The binder covers a surface in two parts: a greasy helix near the target's N-terminus, and a neighboring patch of β-strands where aromatic side chains lie among arginines. The target is a lipocalin-like domain-containing protein from Salegentibacter, and the binder is a three-helix minibinder of 91 residues.

Target: MKHYFWMLCMALCFLLSCNSDDSCENSRIAITSMEEEYACNDTRYSLDISTTEEFQLITNIAEYEDKITGTCDPTLIDFTNFDLIIGKVQLTSGNDAIDYSFIESCTEGRNLYVTFIQNDAMIAPVITYHVLVPKAEANKNIEVRIFNQRRA

Starting binder: NQKNKQKHGKKKLSLSNLFFKLIQAFYEFLDEFQEENKDNPEAQKLAEKAWELLNRYFEEALDKVSRELAARFLEEMTKMLEPMAKALANQ

Predicted complex (target, then binder):
């Protein structure tokens, strides 16, 4: 355990010694959700996605109807202006909330940071996460990065 | 994970990318630390402080990662890691 601490400290020092000239600012991209726009209830449990991948980018209603099941009616989703990023994750404890940040890096494309706020409940739920994002004009790479946080 | 990066669009290493990977590693470390020290209230209080610190740096990094931010992060996390190491040594 002490060695793990020292390894982390050395990794930090090494990373900072690795010179990088990056000082460009990231841009937050405004996002929304089916819960916010269409009053879909509790989508963490009411939506499911048929996929073997970590997430899916859904760009039209036909894709939605092919891959997504649940109680939310997506007929009002504005796929002219939005794409849907959706996935599911197996957690190791209960989930209080999901925080989202959609960031365009000036060097690396678009990242969706999905942070699961977990509690101490001894359950292992499968949680569906999603956001509606502005439709990209080109083949921009989108990555999803999962973080797990604990809060008292 | 990064299963959807199978085409071009390979990332170059950048300070931002490395900083987020390091934050992720610290989150995983704290989760393990708290599990291994469930019966040690002092360790749990230290972990809570470390979580708060990491969460603040995560939020700042979403806007901009700079060498100054990274240096501050390293200094503050090192200060937090010392008492955590001492708590483990004492029990």
């Amino acid at each position: 355990m002490k060695h793990y601490f020292w390894m982390l400290c050395m990794a930090l020092c090494f990373l900072l010694s690795c010179n990088s000239d990056d000082s460009c600012e990231n841009s937050r991209i405004a996002i929304t959700s089916m819960e916010e726009e269409y009053a879909c209830n509790d989508t963490r449990y009411s939506l499911d996605i048929s996929t073997t991948e970590e997430f899916q980018l859904i760009t039209n209603i036909a894709e939605y109807e092919d891959k997504i099941t649940g109680t939310c009616d997506p007929t009002l989703i504005d796929f002219t202006n939005f794409d849907l990023i959706i996935g599911k994750v197996q957690l190791t404890s209960g989930n209080d909330a999901i925080d989202y940040s959609f960031i365009e890096s000036c060097t690396e494309g678009r990242n969706l940071y999905v942070t699961f706020i977990q509690n101490d409940a001894m359950i292992a739920p499968v949680i569906t996460y999603h956001v509606l994002v502005p439709k990209a004009e080109a083949n921009k790479n989108i990555e999803v990065r999962i973080f797990n946080q604990r809060r008292a | 994970n990064q299963k959807n990066k199978q085409k071009h669009g390979k990332k170059k290493l950048s300070l931002s990318n490395l900083f987020f990977k390091l934050i992720q590693a610290f989150y995983e470390f704290l989760d393990e630390f708290q599990e291994e020290n469930k019966d040690n209230p002092e360790a749990q209080k230290l972990a809570e402080k470390a979580w708060e610190l990491l969460n603040r740096y995560f939020e700042e990094a979403l806007d901009k990662v700079s060498r100054e931010l990274a240096a501050r992060f390293l200094e503050e996390m090192t200060k937090m890691l010392e008492p955590m190491a001492k708590a483990l040594a004492n029990q």

Every structure and outcome here is computed, with no binding measurement behind it. Each variant mutates the reference, meaning the best design so far. Residues belong to the binder unless assigned to the target.

## Variant 1

Where does N4->W + K11->Y + L22->I + L62->H land relative to the reference? N4 has no steady contact, K11 pairs with target E143, and L22 grazes target L12. L62, on helix 2, nestles against target R28, S101, I103 and Y113.

Far below it in predicted binding, with no reliable pose. A polar histidine may suit that largely greasy site poorly, but any of the mutations could be responsible.

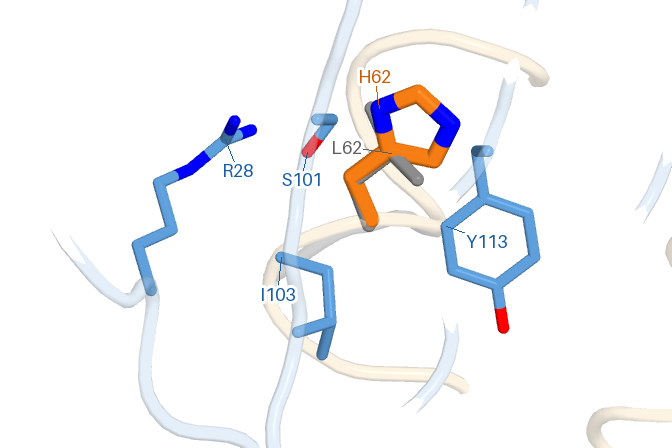
L62->H beside target R28, S101, I103 and Y113, with the old side chain gray, the new one orange and target residues blue. The close-ups each come from a single predicted structure, whose polar contacts are dashed; only those that persist from model to model count as bonds in the text.

## Variant 2

Would D31->I + L62->I be preferred for engaging the target? D31, on helix 1, forms a salt bridge with target R150, and L62 occupies the site just described.

No, the reference is predicted to bind far better, and the variant finds no dependable pose. Isoleucine cannot form the salt bridge, and its branching near the backbone may fit poorly at 62.

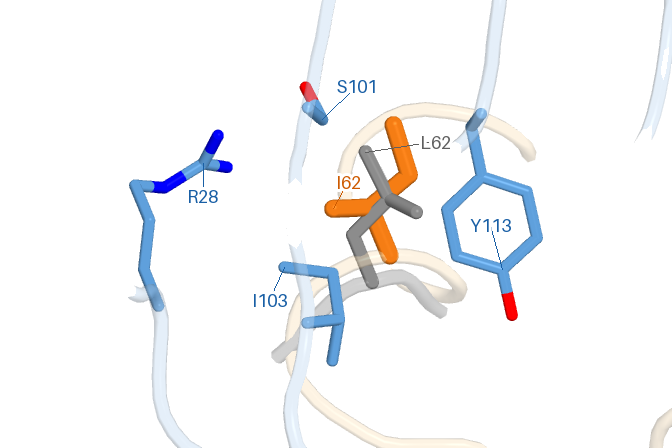
L62->I with target R28, S101, I103 and Y113.

## Variant 3

Should I expect A85->E to leave binding intact, or change it? A85, on helix 3, makes no lasting target contact.

Change it for the better, the prediction says, and this becomes the reference. E85 makes no lasting contact either. Elsewhere, L18 gains packing on target L8, D31 on target R150, and R67 on target N19, so the benefit is presumably indirect.

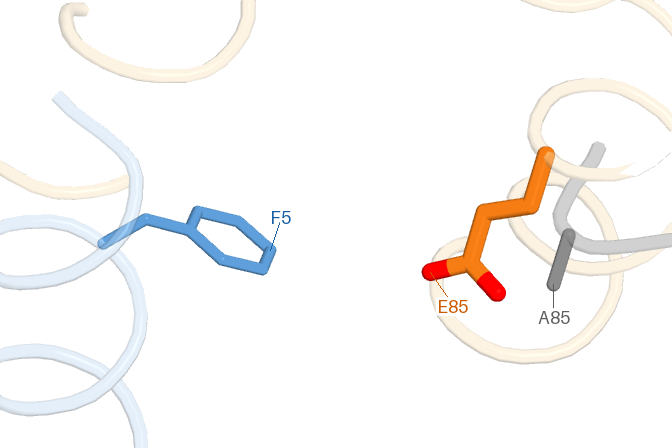
A85->E with target F5.

## Variant 4

Would E48->H + L62->A strengthen the grip? E48, on helix 2, rests on target A152. L62 fills its usual site and hydrogen-bonds through its backbone to target N26.

No, the modelled grip weakens. H48 still meets target A152, but A62 reaches only target I103. The binder shifts, and L18 trades target L8, A11 and L12 for F14. Alanine is probably too small, though its effect is not isolated.

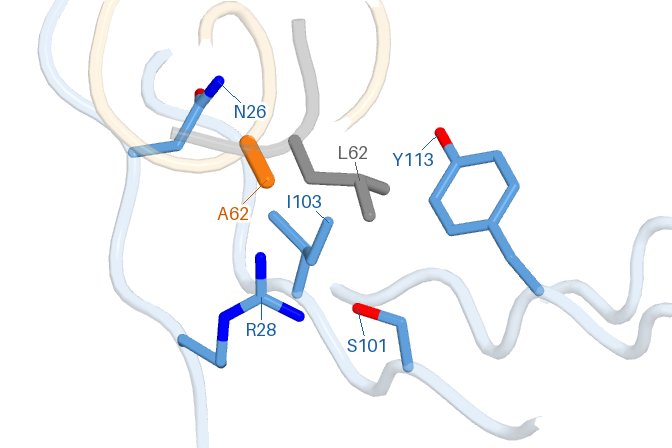
L62->A with target N26, R28, S101, I103 and Y113.

## Variant 5

Where does E28->D + E32->F + L62->F + K64->L land? Both helix 1 glutamates lack steady contacts, L62 sits against the target's strands, and K64, in the following loop, leans on target E25.

Far below the reference in the prediction, with no trustworthy pose. Phenylalanine may crowd the site at 62, and leucine is a poor partner for an acid.

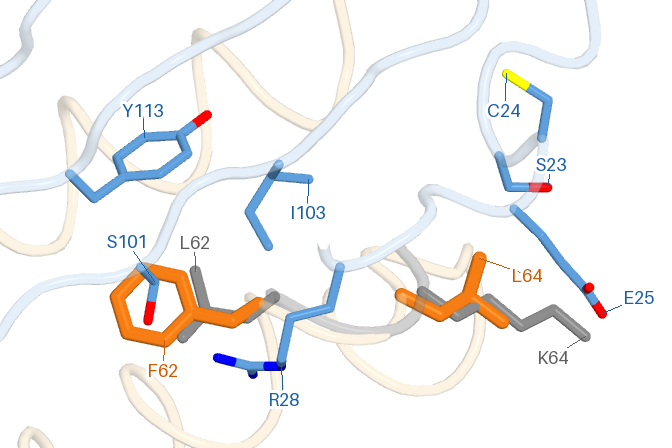
L62->F + K64->L with target E25, R28, I103 and Y113.

## Variant 6

Would F26->L + A71->K be preferred? F26, on helix 1, lies against target F5, while A71, on helix 3, only brushes target L16.

Yes, it is predicted to bind better and becomes the reference. L26 keeps the contact, and K71 packs against target L16, plausibly through its long hydrocarbon stem. I23 gains target F147 and K64 gains target S23, while L18 loses target L8. Either mutation could account for the improvement.

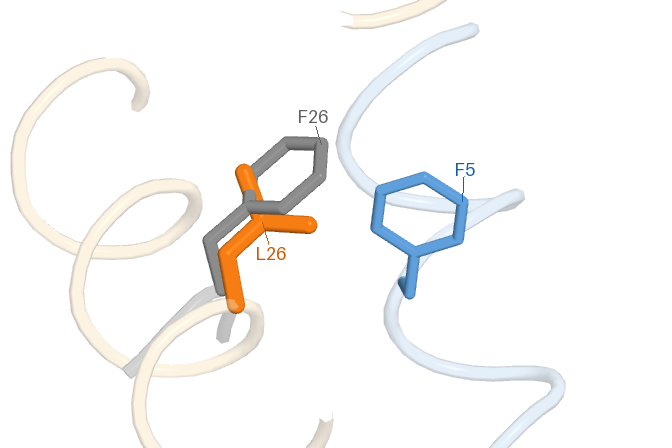
F26->L with target F5.

## Variant 7

Should I expect L74->Q to change binding? L74, on helix 3, lies against C9, L12 and C13 of the target's helix.

No, predicted binding stays about the same, and the reference stands. Q74 meets target L12 and L16 as the pose shifts. L22 loses target F5 and C9, while K11 pairs with target E143. These exchanges may offset one another.

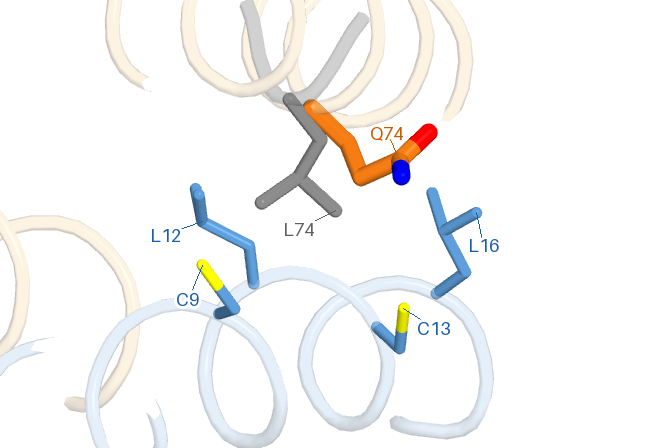
L74->Q with target C9, L12, C13 and L16.

## Variant 8

Would K7->R + E28->R + Q34->E + L74->Y strengthen the grip? K7, E28 and Q34 only skim target E143, M1 and R150, respectively. L74 rests on the target's helix.

No, computed binding stays roughly where it was. R7 has no steady partner, R28 grazes target Y4, and E34 forms a salt bridge with target R151. In a shifted pose, Y74 covers target L12, C13 and L16, suggesting room for varied side chains here.

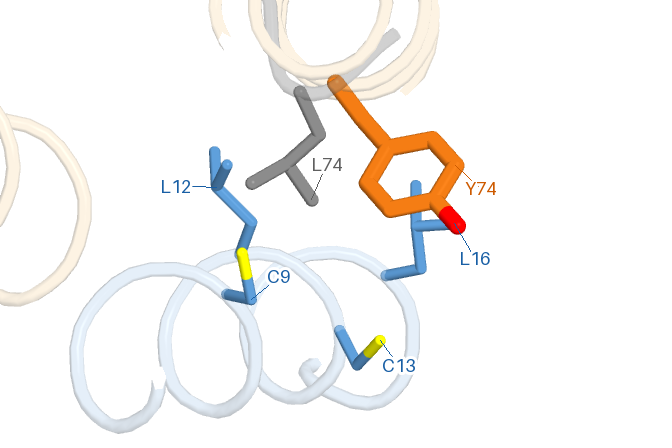
L74->Y with target C9, L12, C13 and L16.

## Variant 9

Where does L15->I + F20->L + Q24->L + R67->L land? On helix 1, L15 touches target L12, F20 lies against target Y113 and F147, and Q24 contacts target F147 and hydrogen-bonds to the backbone of target I146. R67, on helix 3, packs against target L16 and D21 and hydrogen-bonds to the former's backbone.

Far below the reference in predicted binding. In a different pose, I15 meets target L15, L20 makes only glancing contacts, L24 rests on target Y113 and F147, and L67 on target L16. Losing an aromatic ring and the hydrogen bonds to the target's backbone probably undermines the original seating.

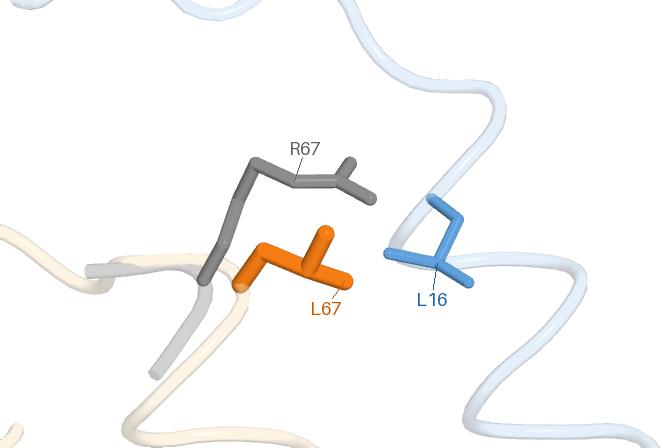
R67->L with target L16, the old binder laid onto the new pose.

## Variant 10

Would L22->I + E28->D be preferred? L22, on helix 1, contacts target F5 and C9, and E28 hardly reaches target M1.

No, neither design is predicted to bind clearly better. The pose shifts, I22 moves to target A11 and L15, and D28 has no steady partner. The target's helix seems to offer alternative greasy contacts of similar worth.

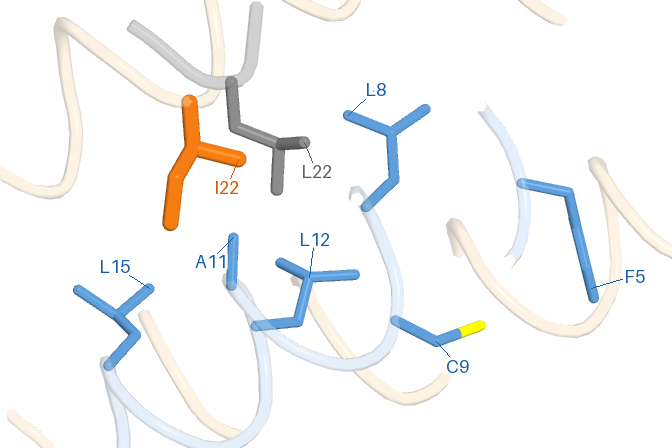
L22->I with target F5, C9, A11 and L15.

## Variant 11

Should I expect R67->K to change binding? R67 hydrogen-bonds to the backbone of target L16 and lies along target L16 and D21.

It leaves predicted binding intact, so the reference stays. K67 still packs on target L16 and now bonds to the backbone of target C18 and S20. Another long, positive hydrogen-bond donor can apparently do the same job.

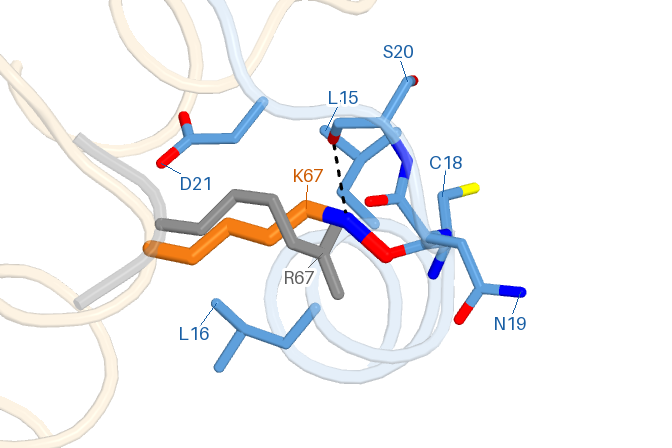
R67->K with target L16, C18, S20 and D21.

## Variant 12

Would S14->T + L62->R + D63->P + L81->I strengthen the grip? S14 hydrogen-bonds to target E108, L62 fills its site, and L81 touches target F5. D63 forms a salt bridge with target R28 and a backbone-to-backbone hydrogen bond with target N26.

No, the predicted grip is far weaker, and no convincing pose emerges. Arginine at 62 would put positive charge beside target R28, and proline lacks a backbone NH and disrupts helices. Both are plausible causes.

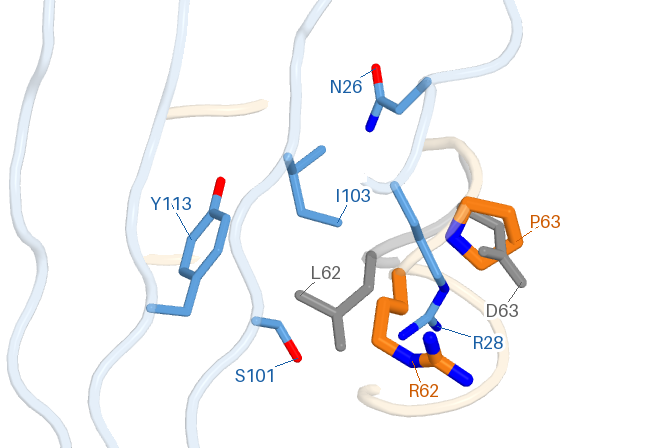
L62->R + D63->P with target N26, R28, I103 and Y113, the variant laid onto the earlier design's pose.

## Variant 13

Where does K7->R + D31->E + R67->Q + A70->E land? K7 skims target E143, D31 pairs with target R150, and both R67 and A70 contact target L16.

Far below the reference, by prediction. The pose shifts and all the new residues merely graze the target: R7 at E143, E31 at R150, Q67 at N19 and E70 at L15. The lost salt bridge and backbone hydrogen bond, plus an acid facing a greasy helix, likely contribute.

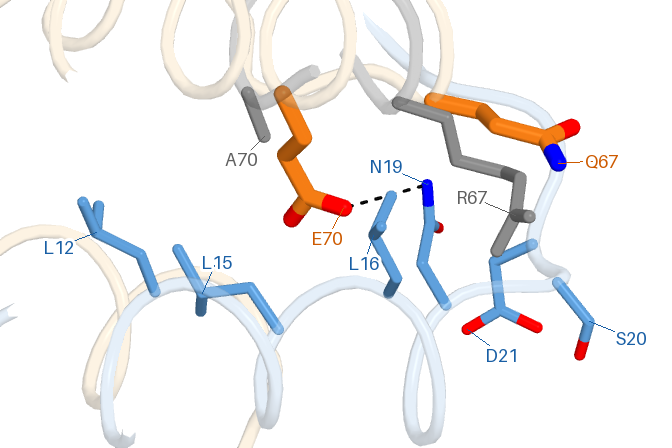
R67->Q + A70->E with target L15, L16, N19 and D21.

## Variant 14

Would L15->F + L74->M be preferred? Both leucines pack against target L12, with L74 also reaching target C9 and C13.

No, the reference is expected to bind far better. The binder shifts, placing F15 on target L15 and C18, and M74 on target L8 and A11. Since 74 tolerates other replacements, suspicion falls on 15, but the contacts do not explain so large a drop.

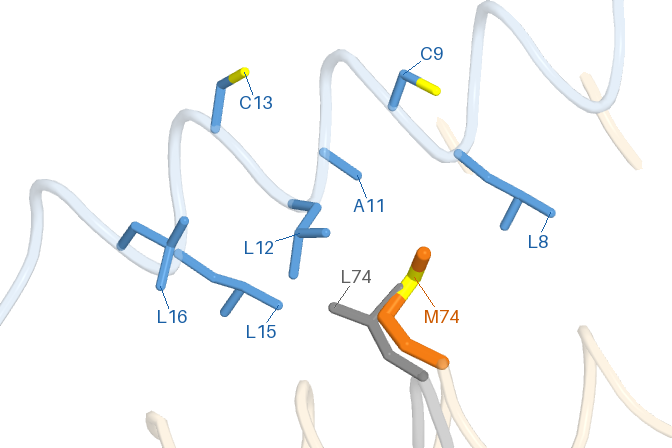
L74->M with target L8, A11, L12 and C13.

## Variant 15

Should I expect N17->D + K21->D + D63->L + T78->I to change binding? On helix 1, N17 hydrogen-bonds to target R145 and K21 leans on target L8. D63 engages target N26 and R28, while T78 has no steady contact.

Yes, predicted binding improves, and this becomes the reference. In a shifted pose, D17 and D21 both form salt bridges with target R145. L63 gives up its salt bridge but keeps the backbone bond to target N26 and packs on target S27, while I78 remains without a partner. Charge matching is a likely reason, though no mutation is isolated.

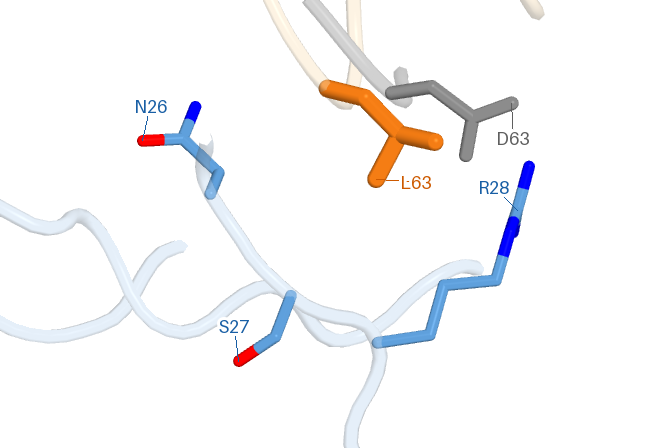
D63->L with target N26, S27 and R28.

## What the target asks of a binder

The best design is variant 15, which carries A85->E + F26->L + A71->K + N17->D + K21->D + D63->L + T78->I. It has a confidently modelled interface and far better predicted binding than the start.

Final binder: NQKNKQKHGKKKLSLSDLFFDLIQALYEFLDEFQEENKDNPEAQKLAEKAWELLNRYFEEALLKVSRELAKRFLEEMIKMLEPMEKALANQ

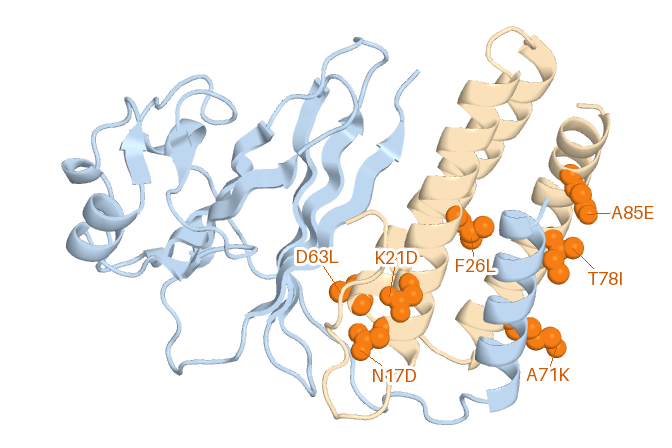
The final complex, with the target pale blue, the binder pale orange and side chains that differ from the start as orange spheres.

The predictions favor a hydrophobic core on the target's strands, with aromatic F20, Y27 and F58 around target F147, and L62 against target S101, I103 and Y113. Every variant replacing L62 fares worse, although always alongside other mutations.

Around this core, they favor acids facing the target's arginines: D17 and D21 at R145, D31 and E35 at R150, and E59 at R28. The target's backbone takes hydrogen bonds from Q24, the backbone of residue 63, and arginine or lysine at 67. Along the target's helix, positions 22 and 74 appear more forgiving.

The changes to avoid, judging from combined mutations, are replacing leucine at 15 or 62, disturbing D31, stripping out hydrogen-bonding groups at 24 and 67, and placing proline at 63 or an acid at 70.